# Reshaping a nanobody against YhcF

The target is YhcF, a DNA-binding transcriptional regulator of the GntR family. The site on it is a patch of helical surface and the adjoining loops.

Target sequence: MDESRPIFVQIAEQIENDIIAGILPEEGQVPSTNEFAAFHRINPATAGKGVNLLVDDGVLYKKRGIGMFVAAGARDRLVAKRRDQFQSEYVRPLVTEAGKLGISETQLVEMIRQEGAE

Starting nanobody: QVQLQESGGGLVQAGGSLRLSCAASGTTSSISAMGWYRQAPGKERELVAGIFSSGYTIYADSVKSRFTISRDNAKNTVYLQMNSLKPEDTAVYYCAALLRDDATPPYWGQGTQVTVSS

Predicted starting complex, target first:
Amino acid sequence: MDESRPIFVQIAEQIENDIIAGILPEEGQVPSTNEFAAFHRINPATAGKGVNLLVDDGVLYKKRGIGMFVAAGARDRLVAKRRDQFQSEYVRPLVTEAGKLGISETQLVEMIRQEGAE
Amino acid sequence: QVQLQESGGGLVQAGGSLRLSCAASGTTSSISAMGWYRQAPGKERELVAGIFSSGYTIYADSVKSRFTISRDNAKNTVYLQMNSLKPEDTAVYYCAALLRDDATPPYWGQGTQVTVSS
């Protein structure tokens, strides 16, 4: 786990990434808060914060007496959200740092193409 | 009560492979998840991989793509296939079983030594 970021955010991101990747299929059962807490050896309240973010966002839903499940359409909504955030979270910081280092736009594009060719 | 017996540890050269097994016996119907942890000298015990009764798997970032956890439900046995081993994978590997009753602490095996020589 990355110590510089809140653990409950990392738990939520792990679940989202697994949904996007198809490891957690839509309508599939998600591990309980206590199971996540036990595996990561963290406080159950902390694991609960991460899971609750996803329930509040409609990514997960609860079935009374059964458990938590991936909501229908969750994968597509998560992908769309990540695409909308891509500019601000990745591209803008990249362009800003390139400007600080004197890297031209042409040089930056060439760097990107070189990474993608590998 | 649940008893866990690990096997498959040993000495292997870097780049090699090992397969760990963990057989569960006793009241195995109460198990909700099983997993592997490791502890290197002077370090804390860390999660390596886990598998839930649903079939959902989780992995530590440091072993993702190199290790695979799987389960044989007929034998109540969980396997850890470890490929592309590195000297930093050297540790005592412990099997753990989580119960559906979250008031009971996890059961642990006695551990099996894995040593990866350079």
């Amino acid at each position: 786990m990355d110590e510089s970021r809140p653990i409950f955010v990392q738990i939520a991101e792990q679940i989202e990434n697994d949904i996007i990747a198809g490891i957690l299929p839509e309508e599939g059962q998600v591990p309980s808060t206590n199971e996540f807490a036990a595996f990561h050896r963290i406080n159950p309240a902390t694991a609960g914060k991460g899971v609750n973010l996803l329930v509040d966002d409609g990514v997960l839903y609860k079935k009374r007496g059964i458990g938590m499940f991936v909501a229908a359409g969750a994968r597509d909504r998560l992908v769309a959200k990540r695409r909308d955030q891509f500019q601000s979270e990745y591209v803008r910081p990249l362009v800003t740092e390139a400007g600080k280092l004197g890297i031209s736009e042409t040089q930056l594009v060439e760097m990107i193409r070189q990474e993608g060719a590998e | 009560q649940v008893q866990l017996q690990e096997s498959g540890g040993g000495l292997v050269q870097a780049g090699g492979s090992l397969r760990l097994s963990c057989a569960a016996s006793g009241t195995t119907s109460s198990i909700s998840a099983m997993g592997w942890y490791r502890q290197a000298p002077g370090k804390e015990r860390e999660l390596v991989a886990g598998i839930f009764s649903s079939g959902y798997t989780i992995y530590a970032d440091s072993v993702k793509s190199r290790f695979t956890i799987s389960r044989d439900n007929a034998k109540n046995t969980v396997y850890l296939q470890m490929n592309s081993l590195k000297p930093e994978d050297t540790a005592v590997y412990y099997c753990a079983a989580l119960l559906r009753d979250d008031a009971t602490p996890p059961y642990w095996g006695q551990g099996t030594q894995v040593t990866v020589s350079s």

Residues are numbered sequentially along each chain, not by an antibody convention. All structures and binding outcomes here are computed from models of the complex, not measured.

The site includes the target's helical residues Q14, D18, N34, E35, F36, A38, F39 and H40, and its loop residues I23, L24, Q29, P31 and R41. At the start, the binder's A33, L47, F52, I58 and L98 gather around target F39, while its Y37 hydrogen-bonds to that residue's backbone. Binder S32, Y56 and D102 hydrogen-bond to target E35, D18 and N34, respectively.

Every mutation is in the binder. Each candidate is built on the best design so far, called the current lead, and compared with it.

## A33G and S54R

What happens when CDR1 takes A33G and CDR2 takes S54R? The candidate is predicted to bind better and becomes the current lead.

S54 only grazed target Q29, whereas the longer R54 packs against it. G33 gives up most of alanine's contact with target F39, and binder S32 loses its hydrogen bond to E35. Arginine's reach may outweigh those losses, though neither mutation is tested alone.

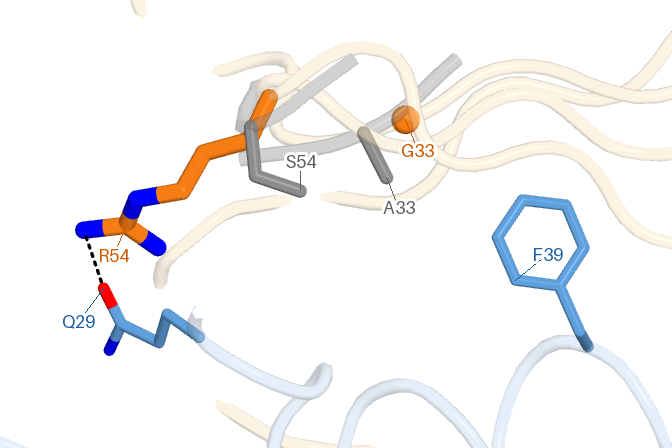
S54R and A33G near target Q29 and F39, with old side chains in gray, new ones in orange and target residues in blue. In every panel, a dashed line is a polar contact in that particular model; the text goes by what most predictions agree on, which may be fewer bonds.

## G35L, T57R and L98I

How does the binder fare with G35L in CDR1, T57R in CDR2 and L98I in CDR3? It scores far below the current lead, and the mutations are dropped.

No reliable pose emerges. In the lead, L98 packs on target A38 and F39, while G35 and T57 merely brush F39 and D18. Isoleucine branches closer to the backbone than leucine and could disturb that packing, but any of the three might be responsible.

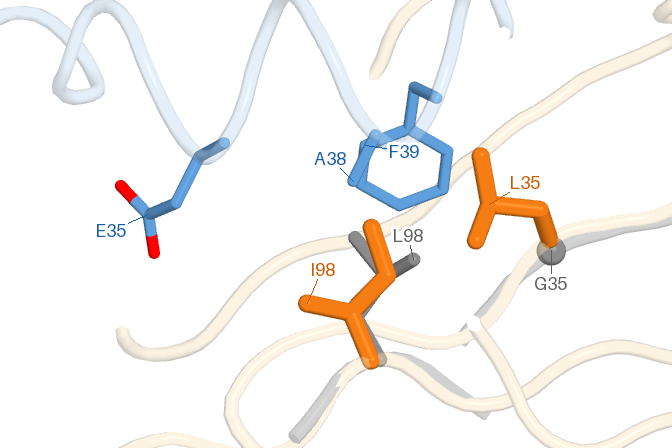
L98I and G35L overlaid on the lead's pose, beside target E35, A38 and F39.

## G35Q and L98G

Does pairing G35Q with L98G help? Computed binding goes down sharply, so the lead stands.

The model cannot place this binder with confidence. Glycine removes the leucine side chain that covered target A38 and F39, and glutamine brings a polar amide near the F39 ring. Both could plausibly weaken a hydrophobic contact.

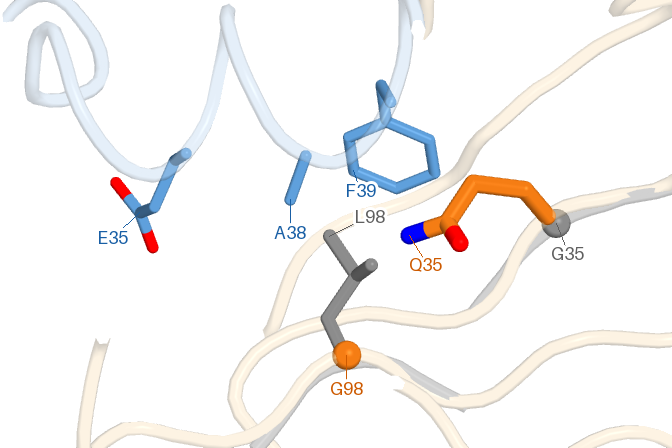
L98G and G35Q superimposed on the lead's pose, with target E35, A38 and F39.

## G50S and I51L

What do the CDR2 neighbors G50S and I51L do? The pair is computed to be strongly unfavorable and is discarded.

Both original residues lie at the fringe of target F39, and the candidate has no dependable pose. Such faint contacts do not explain the result. Position 50 may lack room for a side chain, or the loop's shape may depend on these residues.

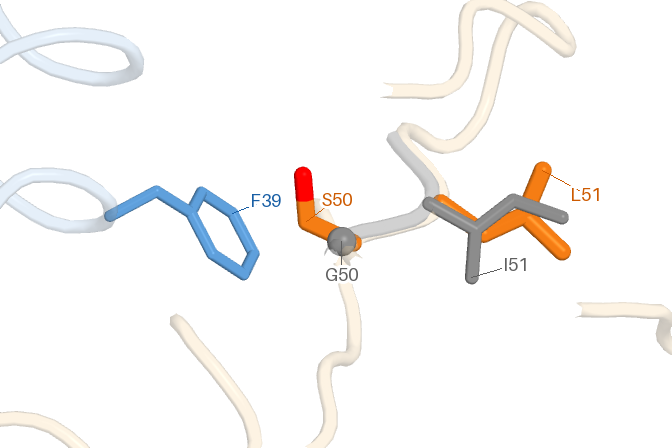
G50S and I51L beside target F39.

## T57A and P106L

What follows from T57A in CDR2 and P106L in CDR3? This candidate is expected to be a stronger binder, and it takes over as the current lead.

Position 57 stays marginal to target D18. P106 had no steady contact, but L106 packs on target R41, and binder L98 adds packing on E35. Leucine can lie along the hydrocarbon stretch of an arginine, which makes P106L the likelier contributor.

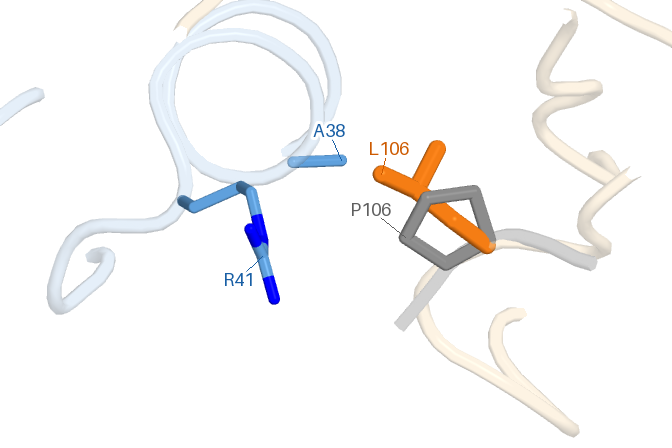
P106L with target A38 and R41.

## G50N, Y56E and P105R

Where do G50N and Y56E in CDR2, with P105R in CDR3, leave the design? It scores far below the lead, which is kept.

No convincing complex is predicted. The lead's Y56 hydrogen-bonds to target D18 and packs on D18, I23, L24, P31 and F36. Glutamate would remove that ring and put a negative charge near an aspartate. G50 and P105 only skim F39 and A38, though their replacements may also matter.

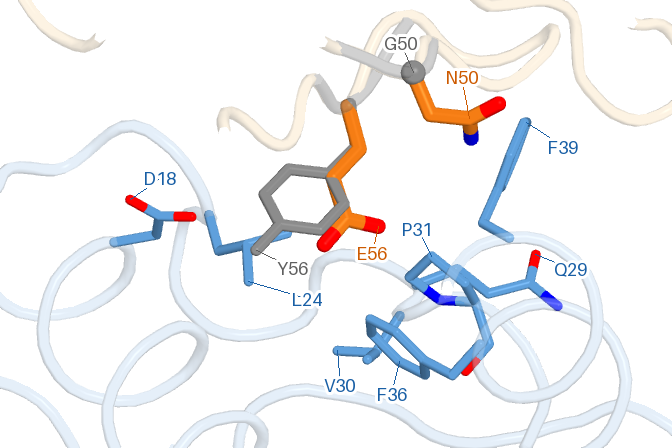
Y56E and G50N laid onto the lead's pose, with target residues including D18, L24, P31 and F39.

## S32R and G35K

How does CDR1 take S32R and G35K? Binding is predicted to be much worse, and neither is retained.

S32 and G35 lightly touch target E35 and F39, respectively. An arginine might in principle pair with E35, but no trustworthy pose appears. Lysine's charge may be costly beside the nonpolar F39 and the positive R41.

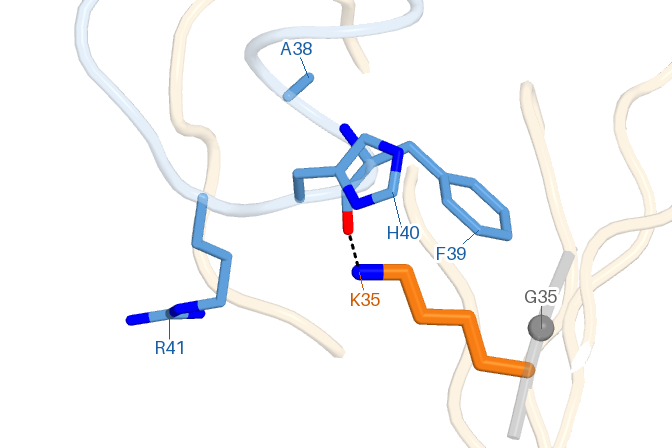
G35K near target A38, F39, H40 and R41.

## I58F and L106M

What is the effect of I58F in CDR2 with L106M in CDR3? Computed binding goes down, leaving the lead in place.

F58 keeps isoleucine's packing on target Q14 and adds F39. However, M106 only brushes A38, where leucine packed on R41, and the binder's framework residue W108 loses R41 too. The loss around R41 seems to outweigh what the new ring adds.

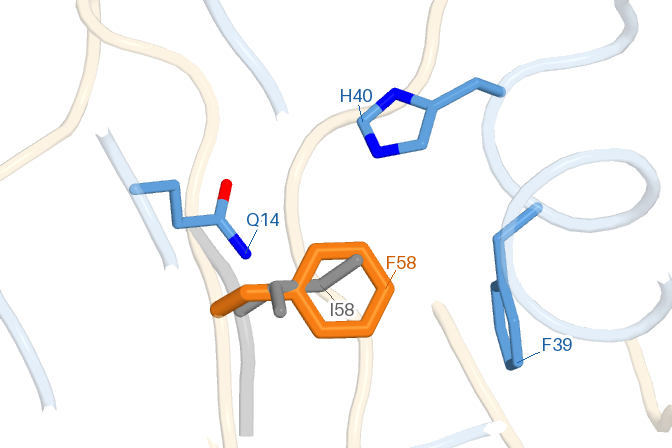
I58F among target Q14, F39 and H40.

## S32L and R54I

Do S32L in CDR1 and R54I in CDR2 shift the balance? The candidate scores about level with the lead and does not replace it.

R54, which in this lead both packs on and hydrogen-bonds to target Q29, gives way to an isoleucine resting on V30 and P31. L32 packs on E35, which serine scarcely reached, and binder F52 gains F36. The new packing apparently offsets the lost Q29 contact.

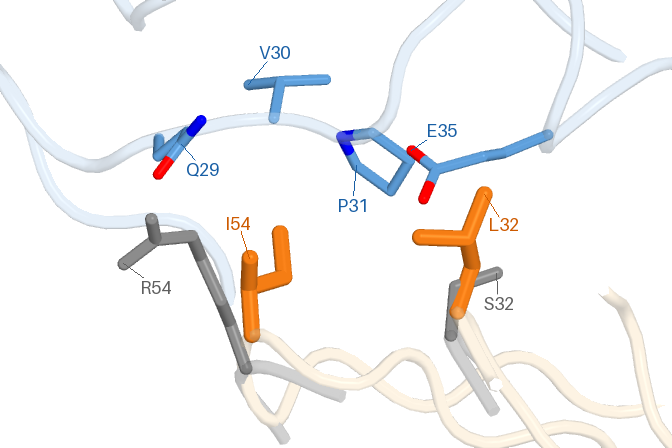
R54I and S32L with target Q29, V30, P31 and E35.

## F52Y and L106Y

What comes of two tyrosines, F52Y in CDR2 and L106Y in CDR3? The result is expected to be a much weaker binder and is set aside.

Y52 packs on target P31, E35 and F39, just as phenylalanine did. Y106 leaves R41 to pack on A38 and hydrogen-bond to its backbone. Elsewhere, binder I58 loses Q14, L98 loses E35 and W108 loses R41. One new hydrogen bond seems poor compensation for so much packing.

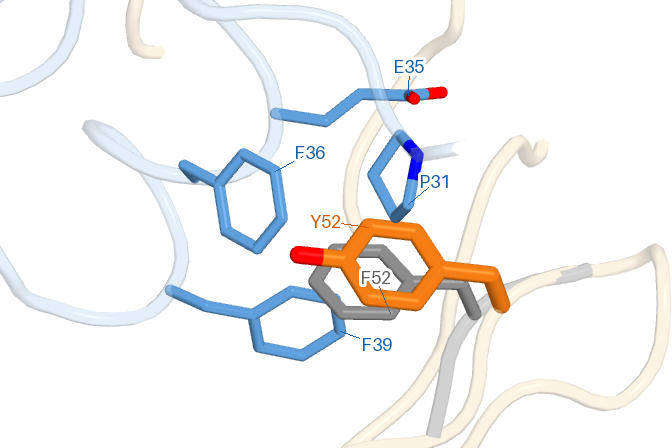
F52Y against target P31, E35, F36 and F39.

## G50R, I58L and Y59I

How do G50R, I58L and Y59I work together in CDR2? They are computed to be highly unfavorable, and the lead is unchanged.

R50 packs on target F36 and F39, where glycine hardly touched F39. L58 keeps the Q14 contact, while I59 loses tyrosine's faint one. Binder L106 gains F39, but Y37 and W108 both stop packing on R41. The bulky arginine may tilt the binder away from that side of the site.

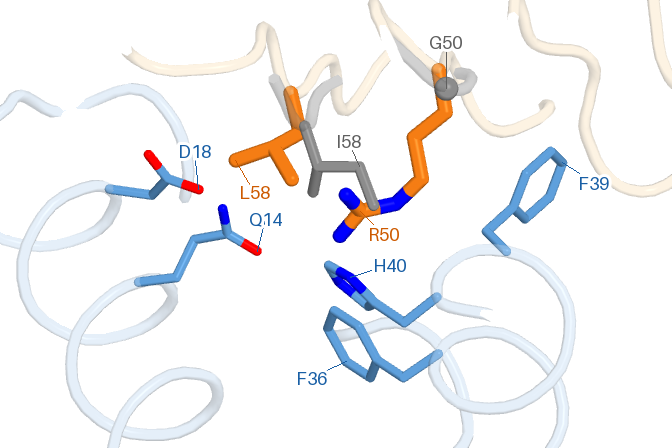
I58L and G50R with target Q14, D18, F36, F39 and H40.

## R54S and D102N

What if R54S in CDR2 accompanies D102N in CDR3? Computed binding drops steeply, so both are rejected.

The pose becomes uncertain. Serine is probably too short to keep arginine's hold on target Q29, and asparagine removes the charge from a residue that only grazes N34 in this lead. Yet the starting design docked with S54, so these contacts do not fully explain the fall.

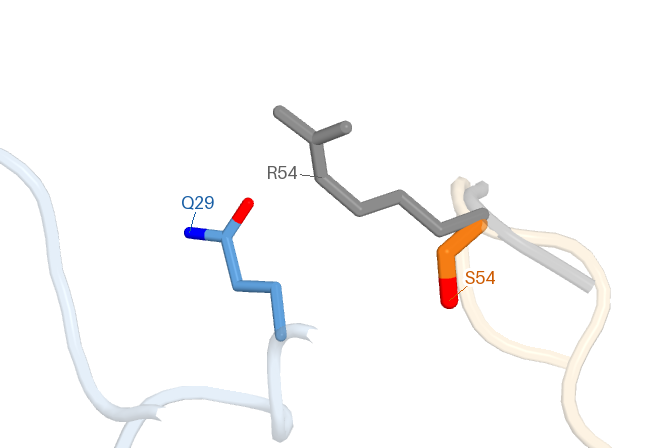
R54S overlaid on the lead's pose, next to target Q29.

## S32N, G33A and Y56H

How do S32N and G33A in CDR1 combine with Y56H in CDR2? The candidate is predicted to bind far worse and goes no further.

It finds no credible pose. S32 and G33 make only glancing contact with target E35 and F39, and A33 was present at the start. Suspicion therefore falls mostly on histidine, which may be too short and polar to both reach D18 and cover I23, L24, P31 and F36.

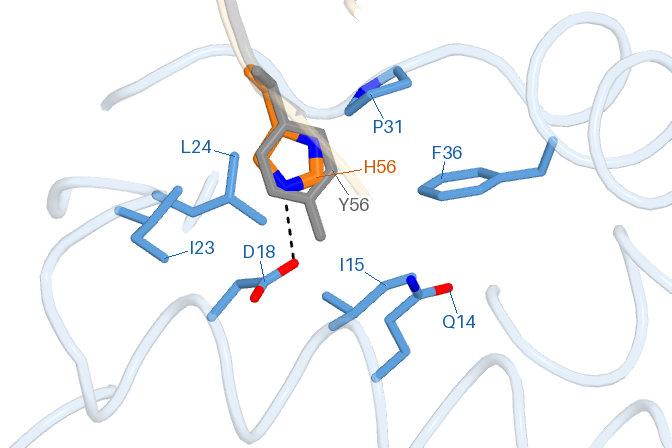
Y56H among target residues including D18, I23, L24, P31 and F36.

## R54Q and D102E

What about R54Q in CDR2 with D102E in CDR3? Predicted binding is essentially unchanged, and the lead stays.

Q54 trades arginine's contacts with target Q29 for packing on P31. The longer E102 packs on N34, which aspartate only brushed, and binder F52 picks up F36. As with isoleucine, position 54 seems able to use another part of the target's loop.

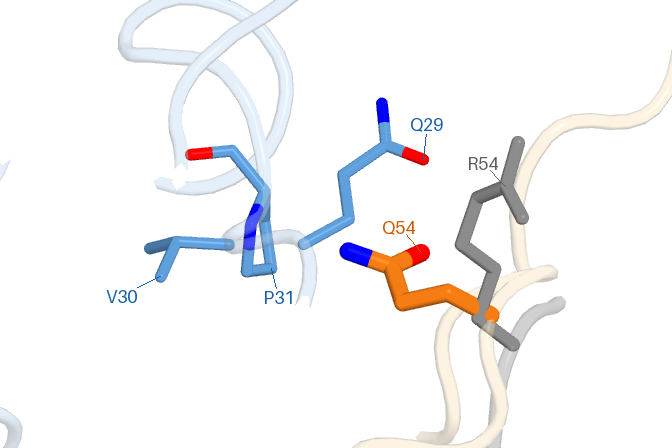
R54Q beside target Q29, V30 and P31.

## I58L and D102T

What results from I58L in CDR2 and D102T in CDR3? The candidate scores on a par with the lead and is not adopted.

L58 keeps target Q14 and adds F36, while T102 loses even aspartate's light contact with N34. Both look tolerable, which suggests that G50R or Y59I caused the earlier decline involving I58L.

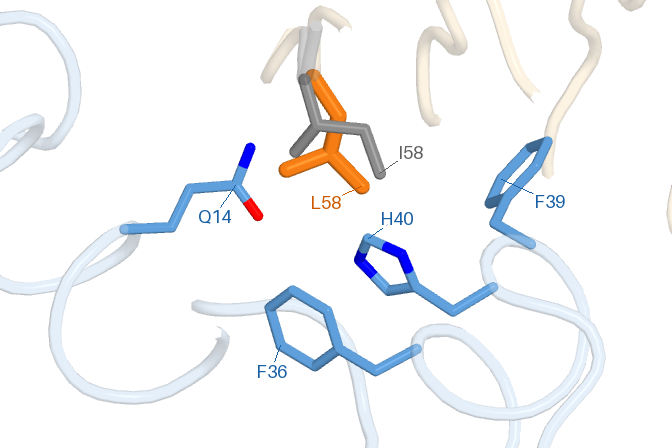
I58L with target Q14, F36, F39 and H40.

## G33V and I58V

How do two valines, G33V in CDR1 and I58V in CDR2, perform? They score far below the lead and are not kept.

V33 packs on target E35 and F39, going well beyond glycine's faint contact. V58 retains Q14 and adds F39. Binder W108 loses R41, however. The extra bulk at position 33 may shift the binder, though the contacts alone hardly explain so large a drop.

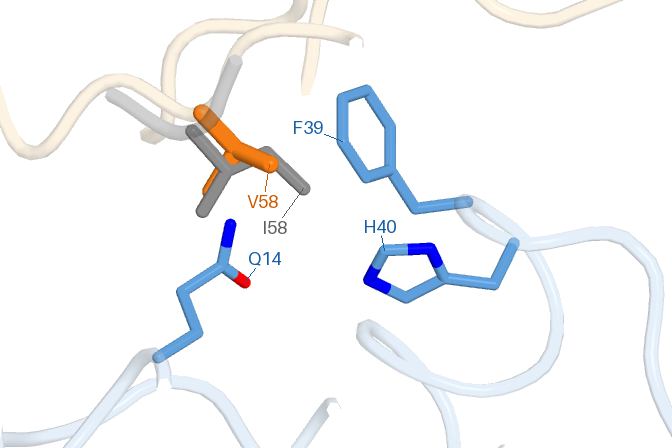
I58V near target Q14, F39 and H40.

## M34L, G35W and A103L

What do M34L and G35W in CDR1 bring, together with A103L in CDR3? Computed binding goes up, and this candidate becomes the current lead.

W35 packs on target A38 and F39, where glycine barely reached F39. L34 loses methionine's faint contact with F39, and position 103 has no steady contact before or after. Binder L106 gains A38, while Y56 loses F36.

Tryptophan is the likeliest contributor. Its flat ring may fit this surface in a way that leucine, glutamine and lysine do not, although each came with other mutations.

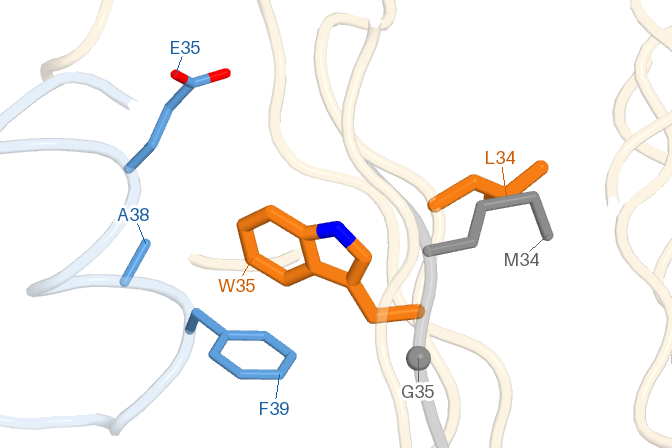
G35W and M34L with target E35, A38 and F39.

## The resulting design

The best design carries A33G, M34L, G35W, S54R, T57A, A103L and P106L. It is predicted to bind far better than the starting nanobody, and its interface is modelled with confidence.

Final sequence: QVQLQESGGGLVQAGGSLRLSCAASGTTSSISGLWWYRQAPGKERELVAGIFSRGYAIYADSVKSRFTISRDNAKNTVYLQMNSLKPEDTAVYYCAALLRDDLTPLYWGQGTQVTVSS

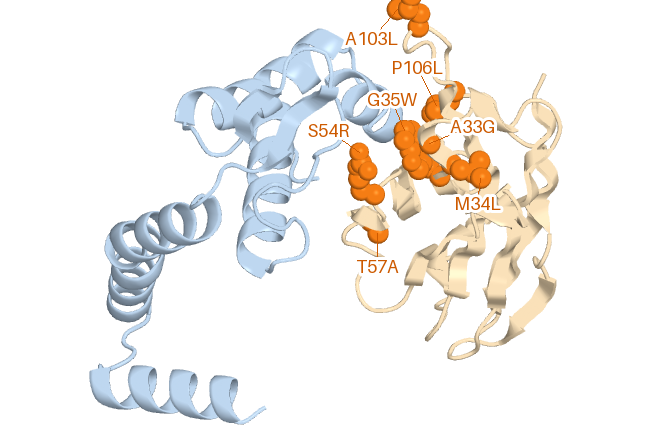
The whole final complex, with the target pale blue, the binder pale orange and side chains that differ from the start as orange spheres.

## What YhcF wants from a binder

The predictions favor aromatic and aliphatic side chains around target A38 and F39, supplied by binder W35, L47, F52, I58 and L98. They also favor packing on target R41 by binder Y37, L106 and W108. Every candidate seen to lose the W108 contact is predicted to bind worse.

Binder Y56 appears well suited to bonding with target D18 while covering I23, L24 and P31. Backbone hydrogen bonds, from binder Y37 to target F39 and from binder R45 to target R41, add polar anchors. The edges are more forgiving: binder position 54 accepts arginine, isoleucine or glutamine, and position 102 accepts glutamate or threonine, although D102 hydrogen-bonds to target N34 in the final model.

The predictions favor keeping glycine at binder positions 33 and 50, leaving Y56 and L98 alone, and avoiding polar or charged side chains at 35. These are inferences from combined mutations, but they share a lesson: extra contact with target F39 is not expected to pay if it costs the packing on R41.